Student: What is the target, and where is its site?

Tutor: It is a putative quinol monooxygenase from Mucilaginibacter, possibly just one domain of it. The site covers a helix, the following loop and a strand.

Student: Here is the target sequence: MKKTNKVTVLAEYTILPGFEKEVMEAAEIVWLETLKEPGCESYFFTTRKESPNAVFCYEVFRSQAEFDQHLSADYTQDFLEKLKGKVEGGVRKTTFVEDFEHTIN

And here is the starting design, a 73-residue minibinder: SHRLEQASRAFRLAVKLKDDDPKGIRGLVGYLKRQGVTLEQIEEMAEDYRENENASPEELEIVDRYVRVFREQ

The predicted pose of the binder on its target:
Amino acid sequence: MKKTNKVTVLAEYTILPGFEKEVMEAAEIVWLETLKEPGCESYFFTTRKESPNAVFCYEVFRSQAEFDQHLSADYTQDFLEKLKGKVEGGVRKTTFVEDFEHTIN
Amino acid sequence: SHRLEQASRAFRLAVKLKDDDPKGIRGLVGYLKRQGVTLEQIEEMAEDYRENENASPEELEIVDRYVRVFREQ
Repeated sequence: MKKTNKVTVLAEYTILPGFEKEVMEAAEIVWLETLKEPGCESYFFTTRKESPNAVFCYEVFRSQAEFDQHLSADYTQDFLEKLKGKVEGGVRKTTFVEDFEHTIN
Repeated sequence: SHRLEQASRAFRLAVKLKDDDPKGIRGLVGYLKRQGVTLEQIEEMAEDYRENENASPEELEIVDRYVRVFREQ
């Protein structure tokens, strides 16, 4: 099975009570800036129906190098700094996953 | 569709933030095209913004710039 160079990231965090508006507004800024990156293929920002403060982000970048550039970007680092003290456990959870559907005949 | 809804939301936010940096406009237009947004669809988004957002003259200029860059790029 042929694997791609794409980097798929699942990011999760739960916003502490009282910080919902602040965190969501900051998330919208980083979302918009990330969409402008030529290496960003997808960026979905959702919440769980049964726990609206539980945020789930599905992010796809076309290569590791472009994900690394995204991670180092000022808007990304500013967002991560703003999350401190405002989400459960103090940090978001990040999981790198394999893109399942990339057999091209 | 979720993709068109997300695209519309991104476009609207960029205009409301008065995001007029030429590199940023080209970046977002590239994203919209990668999501399959057509010229007809961006023109519809633009007209909806003009009609429904009580847009300032600055916002209207930015809307026109997005459509122009979309058409040229």

How do they meet?

Tutor: The binder's first two helices lie across the site, roughly from target E28 to F44. All structures here, and all verdicts on binding, come from computation rather than measurement. Each variant is compared with the baseline, the best design so far, and its substitutions are kept only if it does better.

Student: What does A14W do to the binder?

Tutor: It is predicted to impair binding severely. A14, in helix 1, rests against target L32, and with tryptophan the binder cannot be placed reliably. The spot probably lacks room for a large ring.

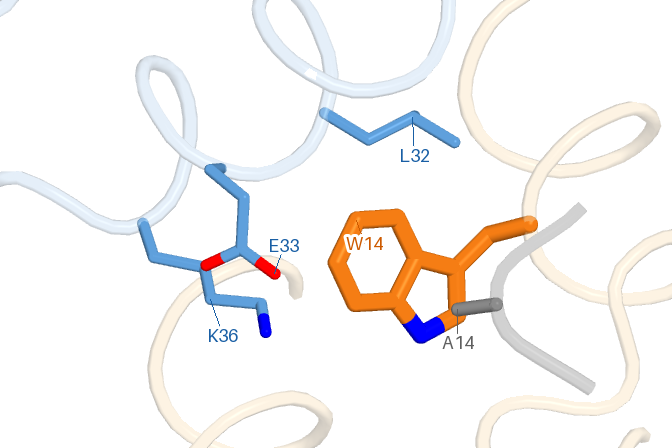
A14W beside target L32, E33 and K36, with the old side chain gray, the new one orange and target residues blue. These views use one predicted model apiece and draw its polar contacts as dashes; the description keeps to bonds found in a majority of the models.

Student: And D19A?

Tutor: Predicted binding is far weaker. Loop residue D19 forms a salt bridge with target K36, though it also lies near the negative E33. Alanine leaves no trustworthy model of the complex, suggesting that the bridge, or aspartate's shaping of the loop, outweighs that repulsion.

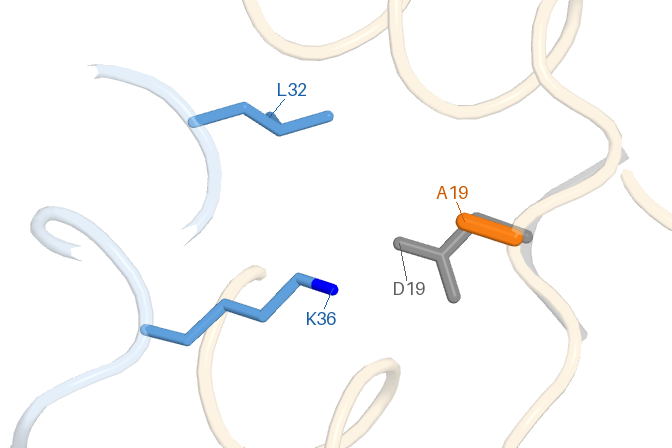
D19A with target L32 and K36.

Student: What about R9I+L13M+L28D?

Tutor: The modelled interaction gets much weaker, and the binder's position becomes uncertain. In the baseline, R9 pairs with target E28 and leans on W31, L13 touches target E28, W31 and L32, and L28 in helix 2 covers target L32 and L35. Burying aspartate against leucines looks costly, but no substitution is isolated here.

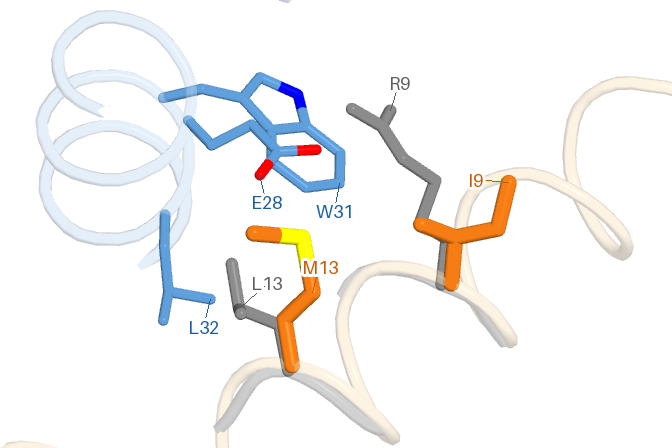
R9I and L13M, laid onto the baseline pose, with target E28, W31 and L32.

Student: How does Q6E fare?

Tutor: Predicted binding is about unchanged. Q6 in helix 1 lies against target F44, whereas glutamate only grazes F44 and W31. Binder Q35 also loses its hydrogen bond to the backbone of target E41. These losses seem tolerable.

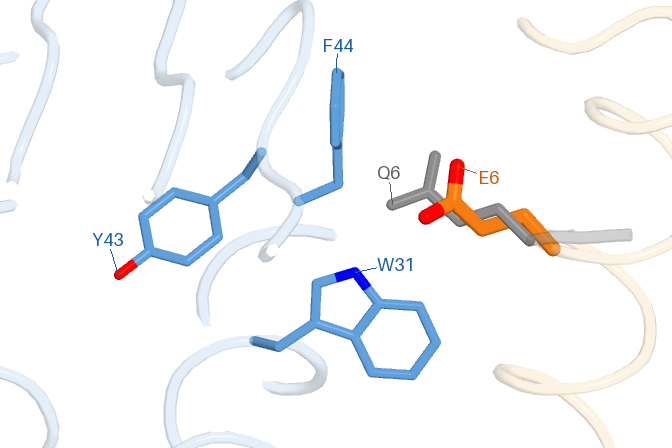
Q6E with target W31, Y43 and F44.

Student: And L17R?

Tutor: This variant is predicted to bind more tightly and becomes the baseline. L17, at the end of helix 1, hardly reaches target I29 and L32, while arginine settles against I29. Its long chain may supply packing while leaving the charge in water. Binder R3 and R9 gain packing on target F44 and E28 respectively, though binder R34 loses a hydrogen bond to target E37's backbone.

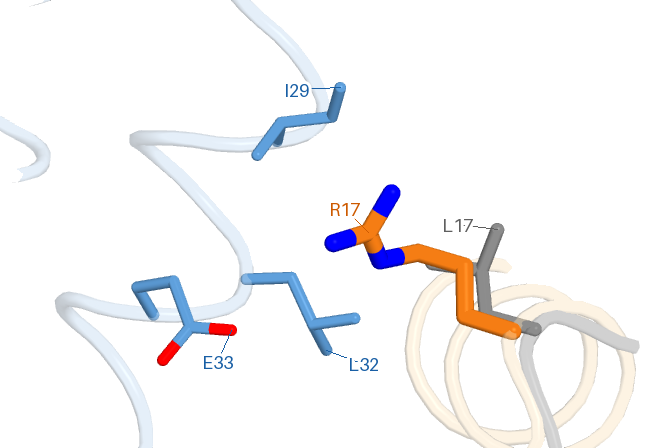
L17R with target I29, L32 and E33.

Student: What happens with E61K?

Tutor: Predicted binding stays much the same. In helix 4, neither side chain makes lasting contact with the target, which probably explains why reversing the charge matters little. Binder R3 does slip off target F44.

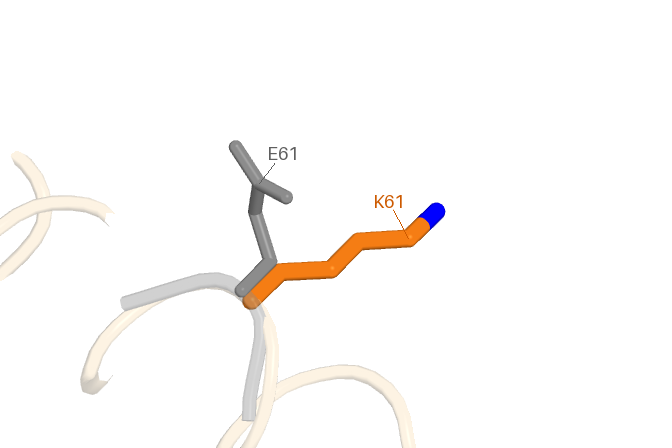
E61K, with no target residue close enough to be drawn.

Student: And R9F?

Tutor: The modelled interaction gets weaker. Phenylalanine keeps arginine's packing against target E28 and W31 but loses the salt bridge to E28, and binder R3 leaves target F44. A rigid, uncharged ring may be a poor match beside that acidic residue.

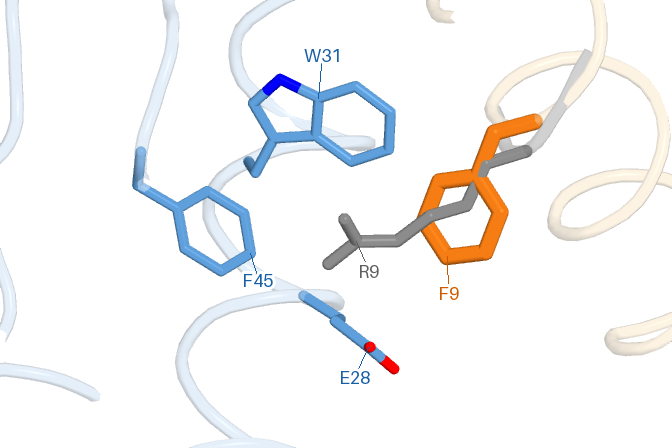
R9F with target E28, W31 and F45.

Student: What does A10E do?

Tutor: It is predicted to impair binding greatly. A10 in helix 1 sits against target W31, and glutamate yields no dependable arrangement. It probably forces both bulk and charge into a snug, nonpolar spot.

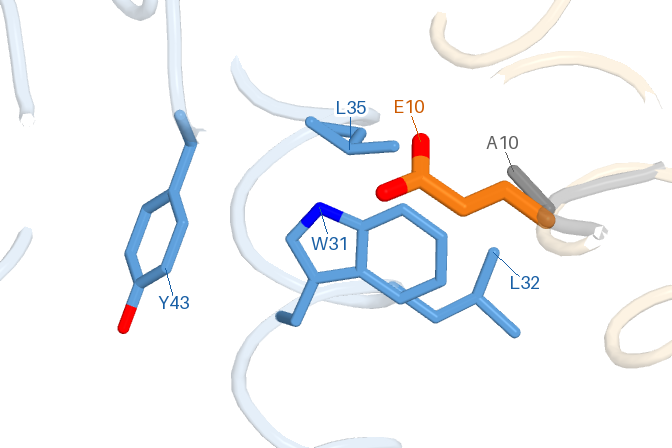
A10E, laid onto the baseline pose, with target W31, L32, L35 and Y43.

Student: How about G27V?

Tutor: Predicted binding is much weaker. G27 in helix 2 only brushes target L35 and K36, yet with valine no convincing complex emerges. Glycine may let the helices approach closely, so a faint contact need not mean spare room.

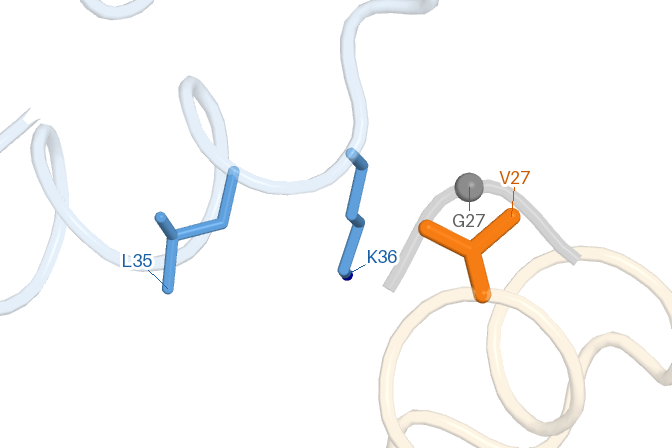
G27V with target L35 and K36.

Student: And R3S?

Tutor: It makes no appreciable difference to predicted binding. Serine gives up the contact R3 makes with target F44 from the start of helix 1, and binder L28 loses target L35. Binder Q6 may compensate, gaining packing on target W31 and a hydrogen bond to Y43's backbone.

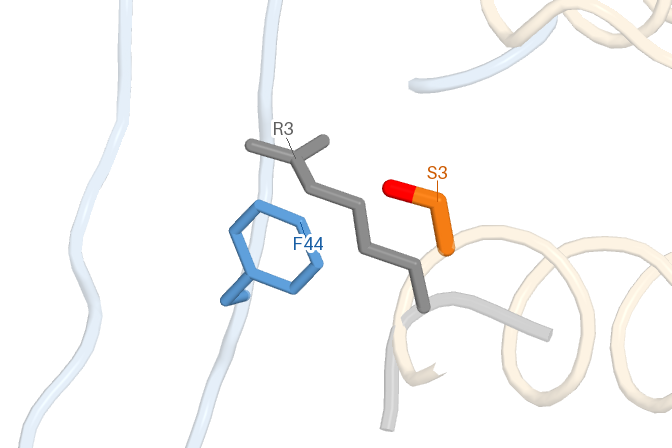
R3S with target F44.

Student: What about R3I?

Tutor: Predicted binding is stronger, so I3 joins R17 in the baseline. Like arginine, isoleucine lies against target F44, but a compact hydrophobic group plausibly suits that ring better. Binder Q6 gains contact with target W31, while binder R9 draws away from target E28.

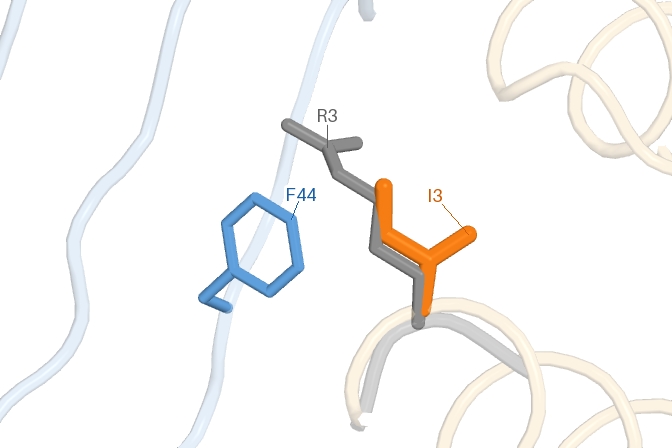
R3I with target F44.

Student: And A14K?

Tutor: The variant is predicted to bind far more weakly. Alanine's fit against target L32 gives way to a complex that cannot be modelled with confidence. Lysine and tryptophan differ chemically but are both large, which points to size as the problem.

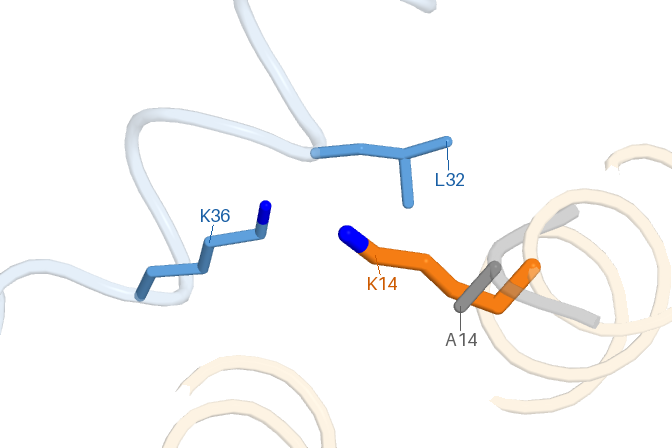
A14K with target L32 and K36.

Student: What does R9D do?

Tutor: Predicted binding holds roughly steady. Aspartate only skims target W31, where arginine packs, and binder L13 takes up contact with that ring. Binder Y31 loses its hydrogen bond to target Y43's backbone. In this baseline R9 no longer pairs with target E28, which may be why it is replaceable. The contacts do not fully explain why aspartate is tolerated when phenylalanine is not.

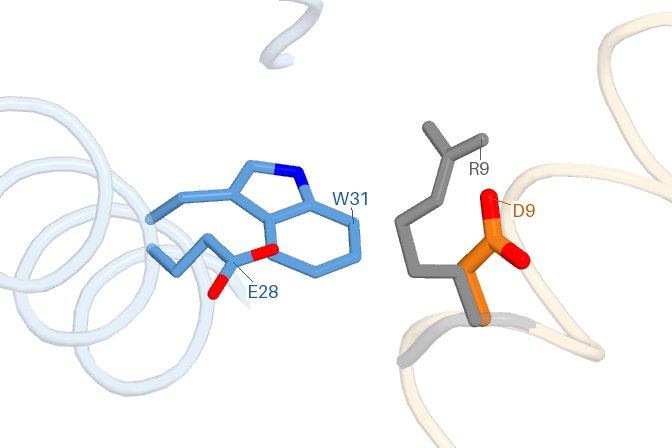
R9D with target E28 and W31.

Student: How does L13V+L28I+Y31A fare?

Tutor: The modelled interaction gets far weaker. V13 scarcely reaches target E28 and L32, which leucine covers, and I28 keeps target L32 but trades L35 for K36. In helix 2, A31 still touches target L35 but loses tyrosine's packing on S42 and its hydrogen bond to Y43's backbone. Binder R34 shifts its backbone bonding from target C40 to L35 and E37, and binder Q35 releases target E41. Thinner packing and a disturbed grip on the strand are plausible causes, but the blame cannot be divided.

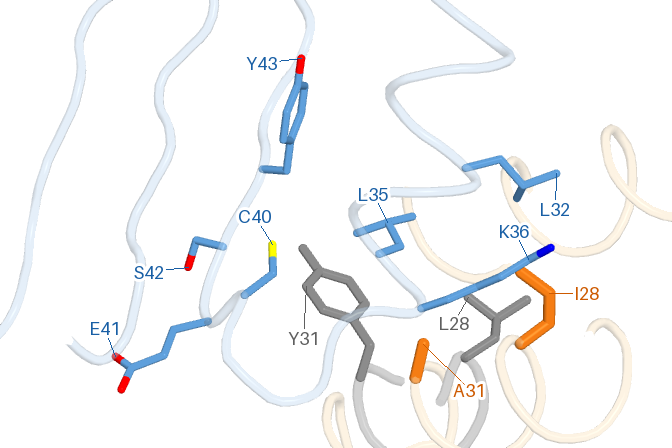
L28I and Y31A with target L32, L35, K36, S42 and Y43.

Student: And Q6N?

Tutor: Predicted binding is essentially preserved. The shorter asparagine keeps target F44 but loses W31 and the hydrogen bond to Y43's backbone. New contacts may offset this: binder L13 meets target W31, binder R34 bonds to target E37's backbone, and binder Q35 bonds to target S42.

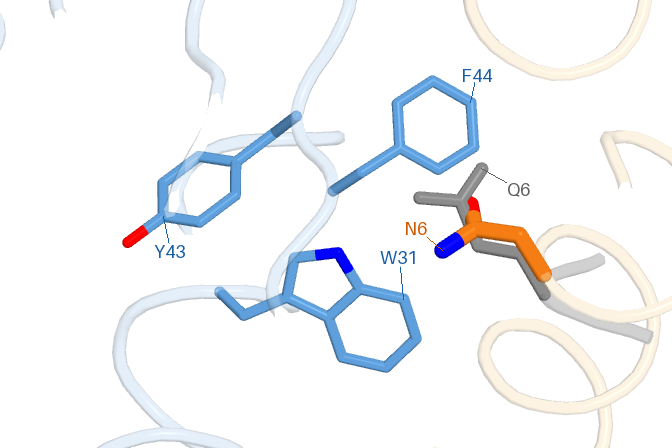
Q6N with target W31, Y43 and F44.

Student: What about H2F+K18R+Q41H?

Tutor: The combination is predicted to improve binding, and all three enter the baseline. H2 touches target F44, while phenylalanine spans both F44 and T46. Binder positions 18, in a loop, and 41, in helix 3, stay clear of the target before and after. Binder Q6 gains a hydrogen bond to target F45's backbone, binder Q35 one to target S42, and binder Y31 reaches target C40. Wider nonpolar coverage of the strand is a plausible explanation, though H2F is not tested alone.

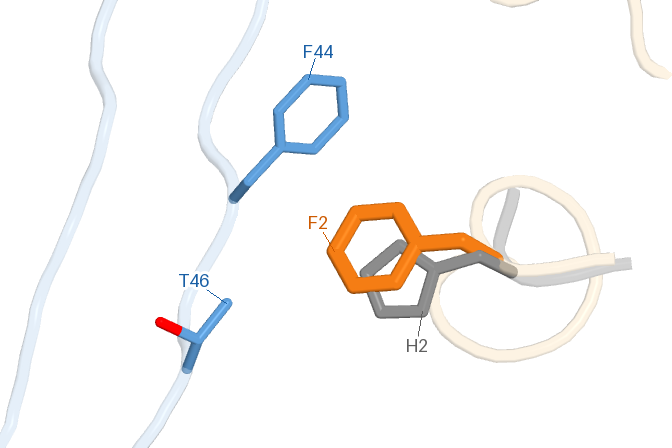
H2F with target F44 and T46.

Student: And F2Y+L13I+R17H?

Tutor: Predicted binding is much weaker. Y2 keeps target F44 and T46 and adds a hydrogen bond to F45's backbone, while binder Q6 switches from that partner to target Y43. I13 retains target E28 and L32, but H17 only grazes I29, which arginine packs against, and L32. That loss may contribute, yet these modest shifts hardly explain so large a drop.

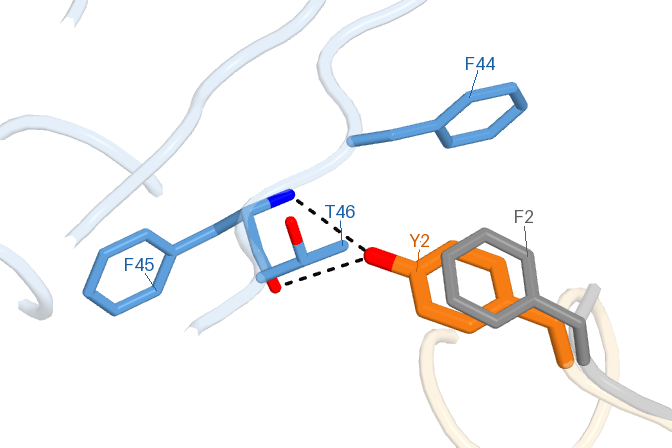
F2Y with target F44, F45 and T46.

Student: What does F2M+Q6L+L28N do?

Tutor: It is predicted to impair binding sharply, leaving no credible placement for the binder. It replaces the ring lying on target F44 and T46, removes the amide bonded to F45's backbone, and puts a polar group against target L32 and L35. Any of these could be responsible.

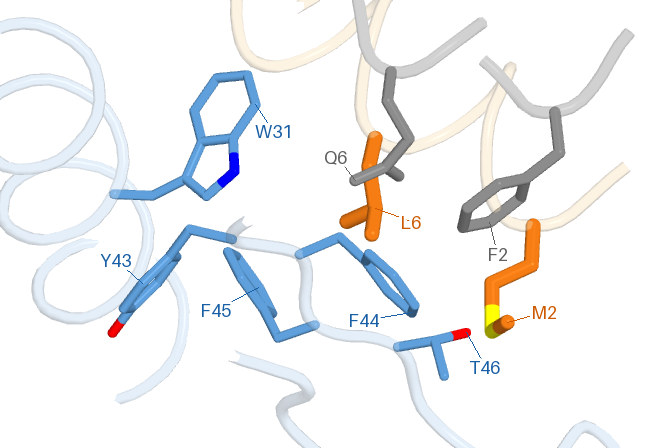
F2M and Q6L with target W31, Y43, F44, F45 and T46.

Student: Which design comes out best overall?

Tutor: The one carrying H2F+R3I+L17R+K18R+Q41H. It is predicted to bind far more tightly than the start, with a confidently modelled interface. Its sequence is: SFILEQASRAFRLAVKRRDDDPKGIRGLVGYLKRQGVTLEHIEEMAEDYRENENASPEELEIVDRYVRVFREQ

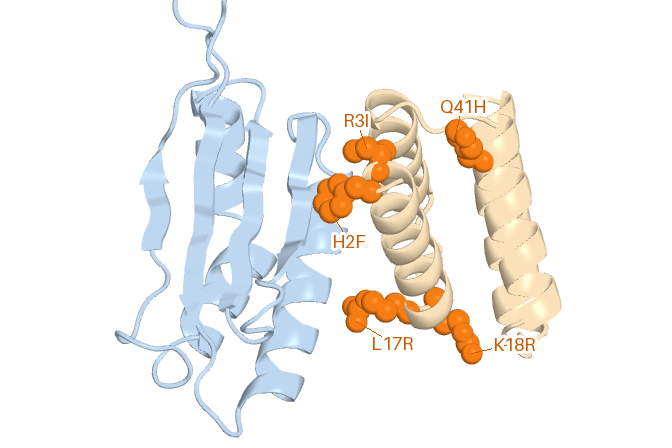
The final complex, with the target pale blue, the binder pale orange and side chains that differ from the start as orange spheres.

Student: So what does this target want from a binder?

Tutor: Against the target's helix, the predictions favor small residues: binder A10 on W31, A14 on L32 and G27 near L35. Around them they favor binder R17 reaching target I29 and D19 pairing with target K36. Binder L13 and L28 flank target L32 and look worth keeping, although they are only changed in combinations.

Along the target's loop and strand, the predictions favor hydrophobic cover for F44 from binder I3 and probably F2. The best model also has binder Q6, Y31, R34 and Q35 hydrogen-bonding to the target backbone, though position 6 accepts glutamate or asparagine in earlier baselines.

The predictions argue against bulk at binder positions 10, 14 and 27, removing the aspartate at 19, phenylalanine at 9 and, less certainly, polar side chains at 28.